# Mutating a minibinder against a DinB-like domain-containing protein

Target, a bacterial DinB-like domain-containing protein: MTAKEAILLNFKETRRRSINLWKGIPIDFLHWKPDHEAMSCIEMVRHVLESEHIYHVIIQNRGELGDFKSPWDNLPYTTVEQELDFAQFFSDKFMQEIKDYSEDDLSTIEIIRPTKNQRKILGDYLNRIVFHEAVHMGQLLSYLRTLGIERPLIWD

Starting binder: IVLKDVDFDFADHYVRKADELFAAHGATTPREQIAVIERELKKLLPGSYQAQVFKAYARELRKML

Modelled complex:
């Protein structure tokens, strides 16, 4: 298995588990949050989907976002299904671009963000996107436990 | 300003947007800057990246009052 194949597998399996979790959120709790400052369940779903696209733009730029305007800026929150449908185009495009990188690209392409004094190779940058999604999957699992809701099986 | 209470590593993009708004409104004191942020928050979708960063920025500014 190549490094690119391992990265793509990790994206695929993490998103499959996230979707199983997100679809298990009861509709009456989509707007629930533990406090005034927290994201609601549906806001967190979008947060994960939108962050993948924002990271993709950073990767395309090899750096800072510039004049980026998010496609989500005025999209109302409705359902998990709508969030998945809206994000599908962006996710498919990003996965195809990852497939188009060579193995050498993963270690030779650098993402340079002077505003954070940050320099990372592409392979590392790709892995941090999945890390961010997994952090929020853990937060949503904790939300559901706090609510006493049976959590979907994601340990398969 | 470095915001520690956000769950993503591109918060600096939105800090820059806040700083640009401060300059555009001539807001130079923490109290003025909080007012600019709070007005803008009314226009933003809840839970958006910009809204999260603007809330975090306002929290840091309130420590300076």
């Amino acid at each position: 298995m190549t490094a690119k194949e391992a990265i793509l597998l990790n994206f695929k399996e993490t998103r499959r588990r996230s979707i199983n979790l997100w679809k298990g959120i009861p509709i009456d709790f989509l707007h629930w949050k533990p406090d005034h400052e927290a994201m609601s369940c549906i806001e967190m779903v979008r947060h994960v989907l939108e962050s993948e696209h924002i990271y993709h733009v950073i990767i395309q730029n090899r750096g800072e976002l510039g004049d980026f305007k998010s496609p989500w800026d005025n999209l109302p929150y409705t359902t998990v299904e709508q969030e998945l449908d809206f994000a599908q185009f962006f996710s498919d495009k990003f996965m195809q671009e990852i497939k188009d990188y060579s193995e050498d690209d993963l270690s030779t392409i650098e993402i340079i963000r002077p505003t954070k004094n940050q320099r990372k190779i592409l392979g590392d940058y790709l892995n941090r996107i999945v890390f961010h999604e997994a952090v929020h999957m853990g937060q949503l699992l904790s939300y559901l436990r706090t609510l006493g809701i049976e959590r979907p099986l994601i340990w398969d | 300003i470095v915001l520690k209470d956000v769950d993503f590593d591109f918060a600096d993009h939105y800090v820059r947007k806040a700083d640009e708004l401060f300059a555009a409104h001539g807001a130079t004191t923490p109290r003025e800057q909080i007012a600019v942020i709070e007005r803008e928050l009314k226009k933003l979708l809840p839970g958006s990246y910009q809204a999260q960063v603007f809330k975090a920025y306002a929290r840091e500014l309130r420590k300076m009052l």

Every structure and outcome here comes from computation, so the affinities discussed are predictions rather than measurements.

1. P46->N made predicted affinity much lower than that of the starting design, which served as the first reference. The binder's P46 sat in a loop and hydrogen-bonded through its backbone to target Y77. With asparagine, no reliable bound arrangement emerged. Proline restricts backbone rotation, so it may have held this loop in a shape that suited the target.

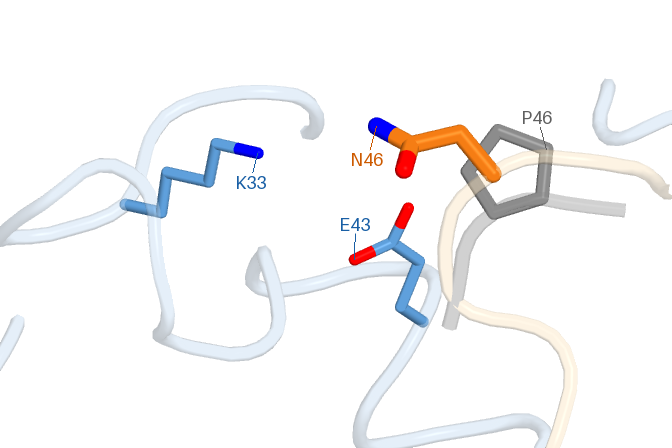
P46->N near target K33 and E43, with the old side chain gray, the new one orange and target residues blue. In every panel, a dashed line is a polar contact in that particular model; the description keeps to bonds found in a majority of the models.

2. With Y49->H, predicted affinity increased, and this candidate became the reference. Tyrosine, in the binder's third helix, had rested against target H47, E50, S51 and I54 and hydrogen-bonded to both the side chain and backbone of H47. Histidine kept the packing and the side-chain bond, exchanging the backbone bond for one to S51. Its smaller ring, which can donate and accept hydrogen bonds, probably fitted this largely polar patch better.

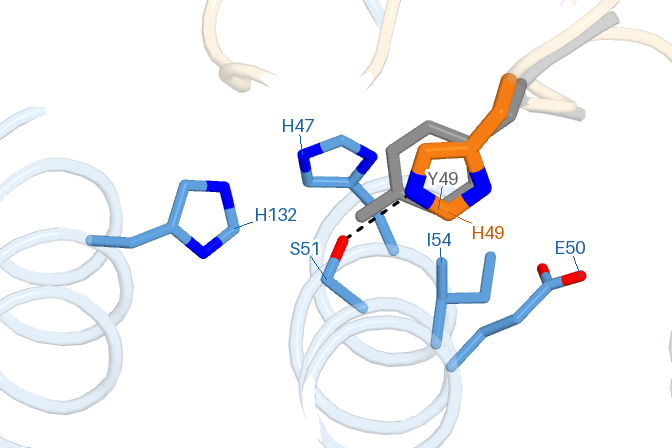
Y49->H with target H47, E50, S51, I54 and H132.

3. The H49->G candidate was predicted to bind much more weakly. Glycine only grazed target E50, giving up the ring's packing and its hydrogen bonds to target H47 and S51. The gain from histidine was therefore unlikely to reflect small size alone. Glycine also tends to destabilize helices, which may have added to the cost.

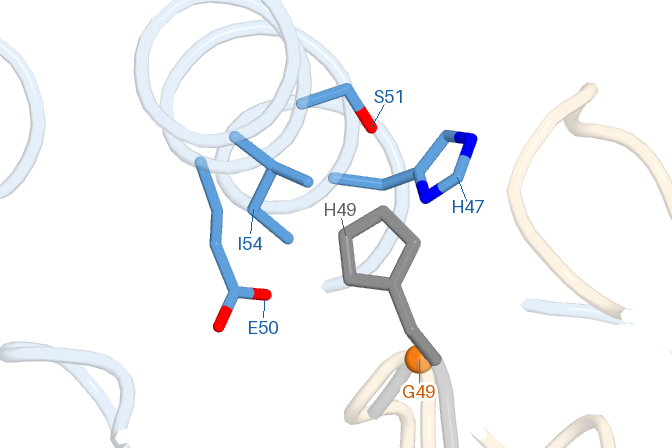
H49->G with target H47, E50, S51 and I54.

4. L45->R raised predicted affinity greatly and was carried forward with H49 in the new reference. Leucine, in a binder loop, had simply leaned on target N74. Arginine formed salt bridges with target E50 and D73, hydrogen-bonded to Y77 and the backbone of W72, and lay against both aromatic residues. Its long chain and flat, positive tip suit a site that combines acids with rings. These gains apparently outweighed the nearby positive charge of target R46 and the loss of packing between binder D7 and target H136.

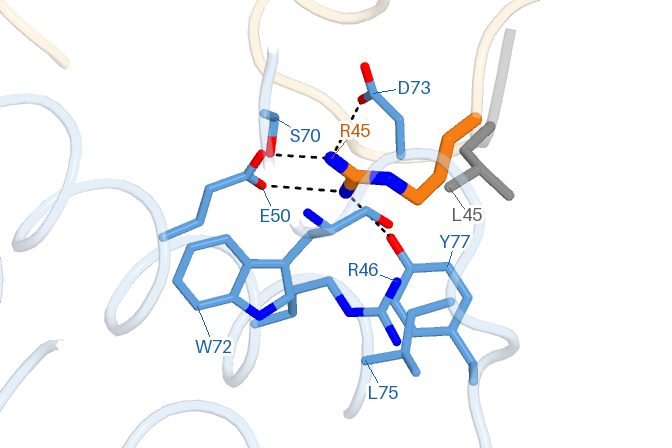
L45->R with target R46, E50, S70, W72, D73, L75 and Y77.

5. After H13->Y, predicted affinity was essentially unchanged, so the reference kept histidine. Both residues, in the binder's first helix, packed against target L65. Tyrosine added hydrogen bonds to the backbone of target G66 and F68, and binder D7 regained its contact with target H136. Extra contacts need not help: a new hydrogen bond may do little more than replace one with water.

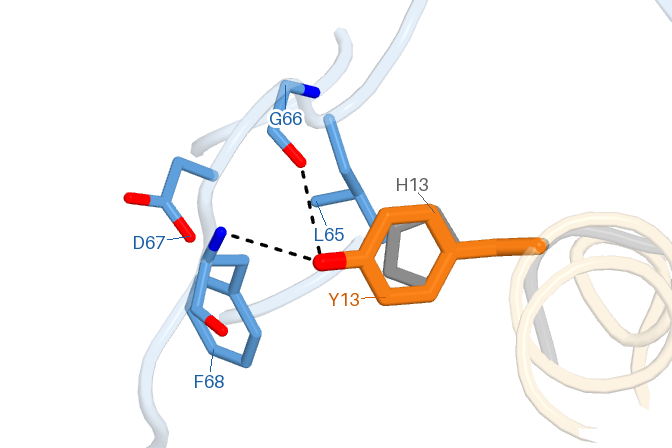
H13->Y with target L65, G66, D67 and F68.

6. R45->V brought a large decrease in predicted affinity. Valine touched target N74 and Y77 but, being short and nonpolar, could reproduce neither arginine's salt bridges to E50 and D73 nor its hydrogen bonds. Binder H49 picked up a hydrogen bond to target E50, which was evidently not enough to compensate.

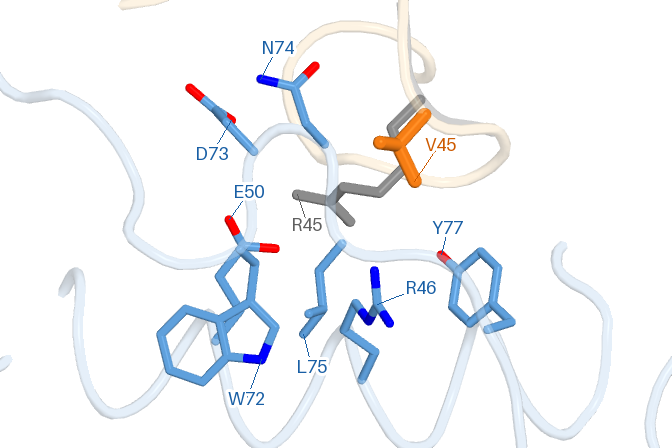
R45->V with target R46, E50, W72, D73, N74, L75 and Y77.

7. Predicted affinity was far lower with F10->E. Phenylalanine, in the loop before the binder's first helix, had covered target S51, I54, Y55 and I58, a mostly hydrophobic helical surface. Glutamate kept only I58 from that group and contacted L65 instead. Placing a charge against nonpolar side chains was probably costly. The neighbors were disturbed too: binder D9 lost its hydrogen bond to target Y55, and binder D7 changed partners.

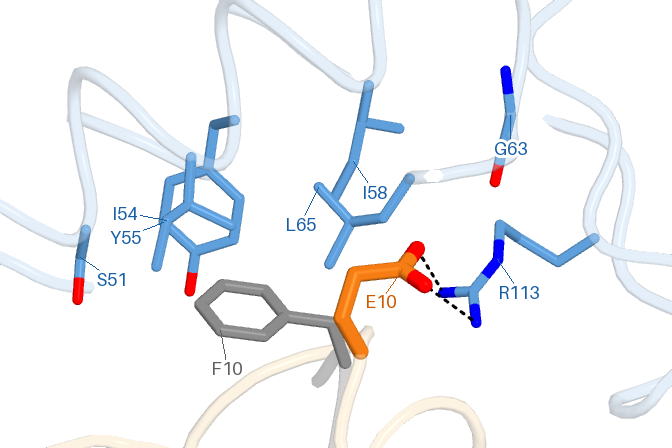
F10->E with target S51, I54, Y55, I58, G63, L65 and R113.

8. Y14->L was predicted to weaken binding sharply. Tyrosine, in the first helix, had only brushed target I54, L65 and F68, and leucine made no lasting contact. So small a direct loss hardly explains the result. However, binder F10 also lost contact with target S51 and the bonds of binder D9 rearranged, suggesting that Y14 helped position the preceding loop.

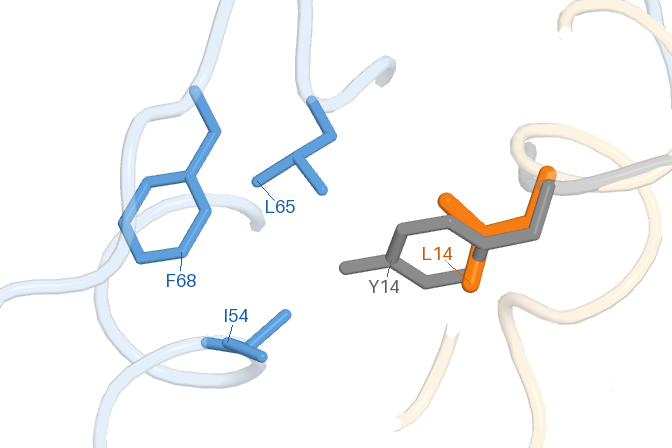
Y14->L with target I54, L65 and F68.

9. For R45->N, predicted affinity fell far below that of the reference. Asparagine hydrogen-bonded to the backbone of target D73 and L75, but the salt bridges and the packing on W72 and Y77 disappeared. Polarity alone seemed insufficient here without arginine's reach and charge.

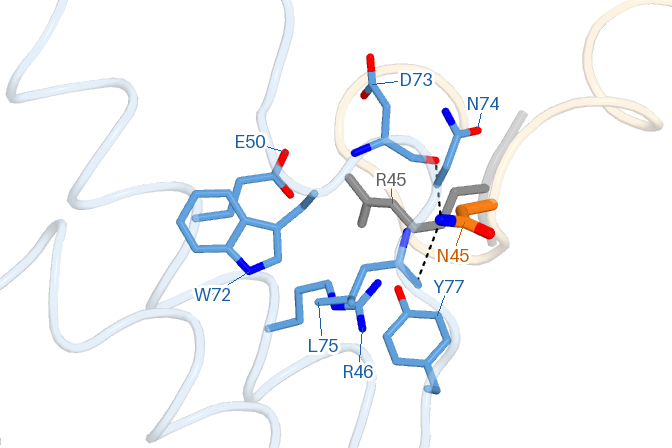
R45->N with target R46, E50, W72, D73, N74, L75 and Y77.

10. H49->R decreased predicted affinity steeply. Histidine had fitted against target H47, E50, S51 and I54, whereas the arginine candidate could not be placed on the target with confidence, leaving no contacts to interpret. Although E50 offered an opposite charge, the site may have been too confined for so long a side chain, particularly with binder R45 already engaging that acid.

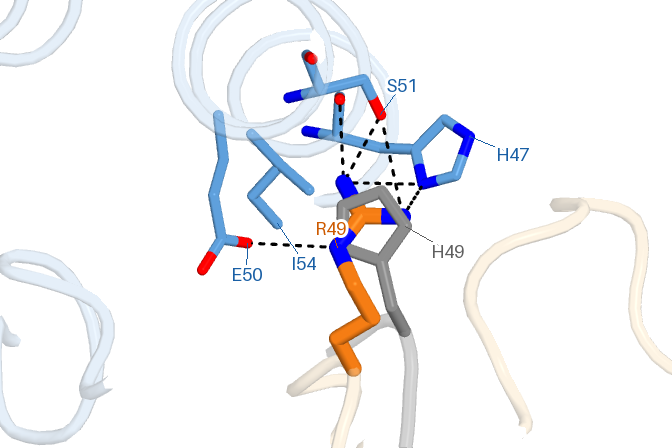
H49->R with target H47, E50, S51 and I54.

11. Q52->K gave a candidate predicted to bind far more weakly. Glutamine, one helical turn from H49 in the binder, had packed against target M39 and hydrogen-bonded to target H47. Lysine made only glancing contact with either, and binder D9 lost its backbone bond to target K116. A neutral amide able to donate or accept a hydrogen bond probably suited these partners better than a charged amine that can only donate.

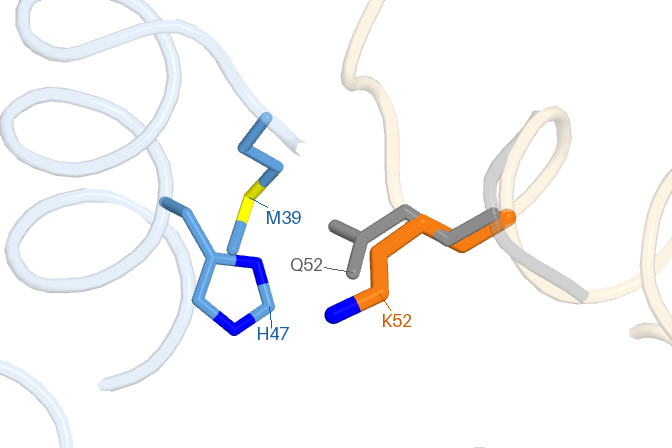
Q52->K with target M39 and H47.

12. H49->G was tried again, and predicted affinity was once more much lower. This time glycine had no persistent contact with the target at all. The fine details differed from candidate 3, but both models lost the ring's packing and its bonds to target H47 and S51, supporting the same interpretation.

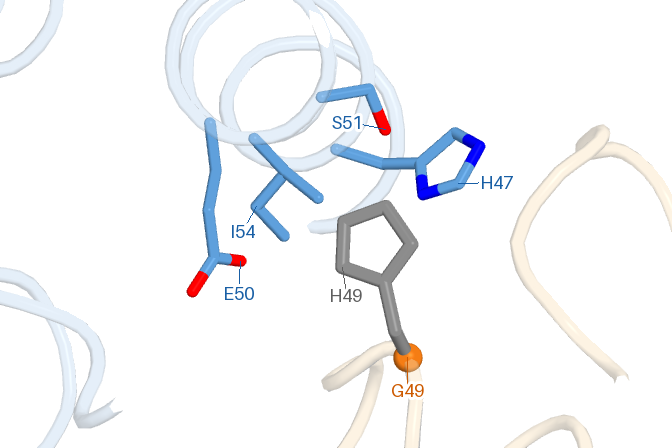
H49->G with target H47, E50, S51 and I54.

13. With D9->Q, predicted affinity decreased. This loop aspartate had formed a salt bridge with target R128, bonded to and packed against Y55, and used its backbone to bind R113 and K116. Glutamine touched a wider area and hydrogen-bonded to target R113, Q118 and Y125, but lost the salt bridge. Binder D7 also lost its bonds to target H132 and Q139. A short, negative side chain seemed the better match for this positively charged region.

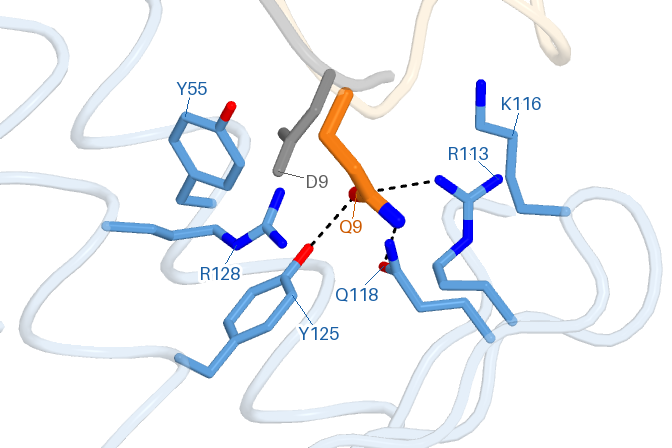
D9->Q with target Y55, R113, K116, Q118, Y125 and R128.

14. Y14->I led to much lower predicted affinity. Like leucine, isoleucine failed to keep tyrosine's light contact with target I54, L65 and F68. Binder D9 again lost its side-chain bond to target Y55, and binder D7 shifted from target H132 and Q139 to H47 and H136. Both aliphatic replacements thus pointed to an indirect, supporting role for tyrosine, though the mechanism remained uncertain.

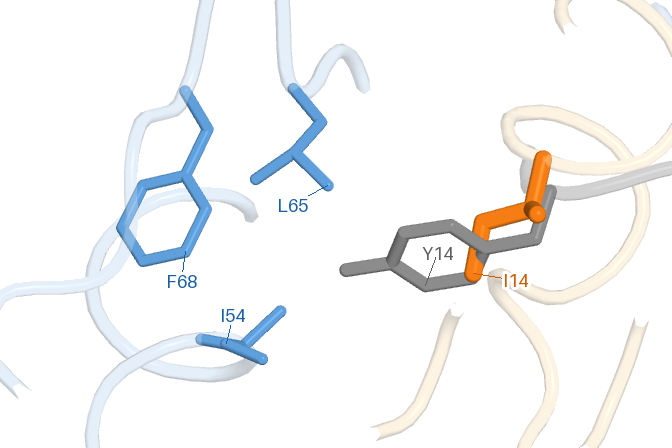
Y14->I with target I54, L65 and F68.

15. The D7->Y candidate was predicted to bind more weakly. The binder's backbone at this loop position still hydrogen-bonded to target H132, but aspartate's bond to Q139 gave way to packing against H136 and Q139. This polar surface appeared to favor a small hydrogen-bond acceptor over a bulky ring.

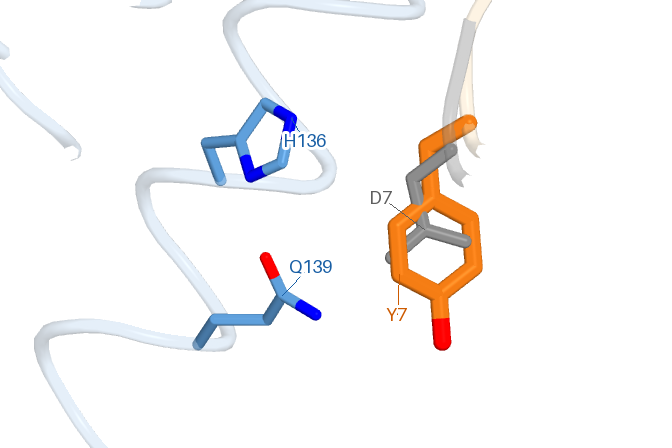
D7->Y with target H136 and Q139.

16. R45->H lowered predicted affinity by a wide margin. Histidine merely skimmed target D73, L75 and P76, replacing none of arginine's bonds, and binder D7 lost its bonds to target H132 and Q139. Shorter than arginine and mostly uncharged at neutral pH, histidine probably could not span the acidic residues, a limitation it shared with valine and asparagine.

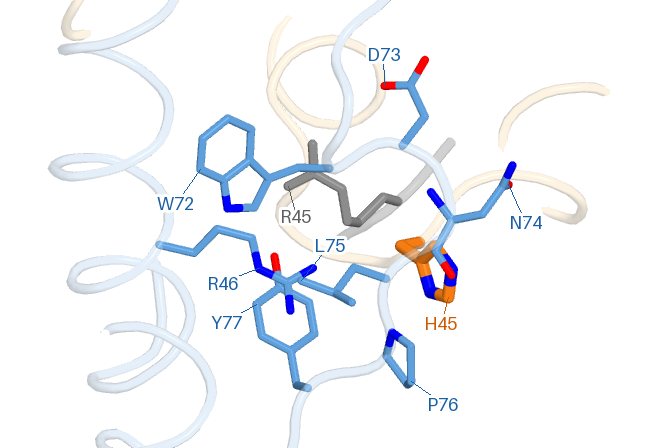
R45->H with target R46, W72, D73, N74, L75, P76 and Y77.

The best design was candidate 4, carrying L45->R/Y49->H. It was predicted to bind far more tightly than the starting design, and its interface was modelled with confidence.

Final binder: IVLKDVDFDFADHYVRKADELFAAHGATTPREQIAVIERELKKLRPGSHQAQVFKAYARELRKML

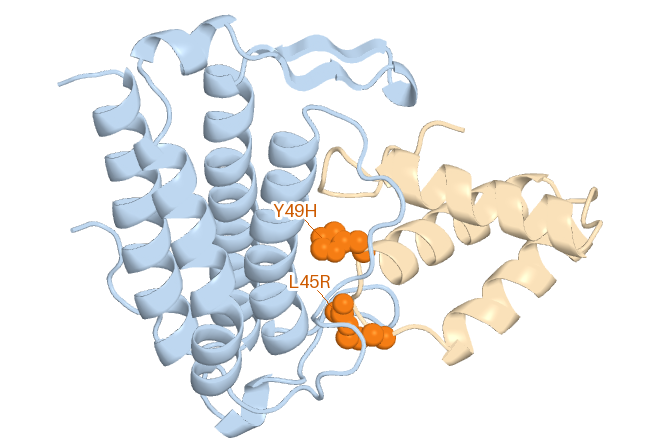
The whole final complex, with the target pale blue, the binder pale orange and the side chains that differ from the start as orange spheres.

Against this target, the predictions favored a long, positive arginine at binder position 45, reaching target E50 and D73 while resting on W72 and Y77, with proline beside it at 46. In the third helix, they favored a compact, hydrogen-bonding histidine at 49, against target H47 and S51, and a neutral glutamine at 52, against M39 and H47.

Near the binder's N terminus, they favored aromatic F10 on the hydrophobic surface of target I54, Y55 and I58, with short acids at 7 and 9 facing target Q139 and R128, respectively. Y14 was worth keeping despite its faint contacts, while position 13 accepted histidine or tyrosine. Binder F8, D12 and R59 also contacted the target but went untested.

The predictions argued against shorter, uncharged residues at 45, asparagine at 46, glycine or arginine at 49, lysine at 52, a negative charge at 10, aliphatic replacements at 14, and exchanging the acids at 7 and 9 for larger neutral side chains.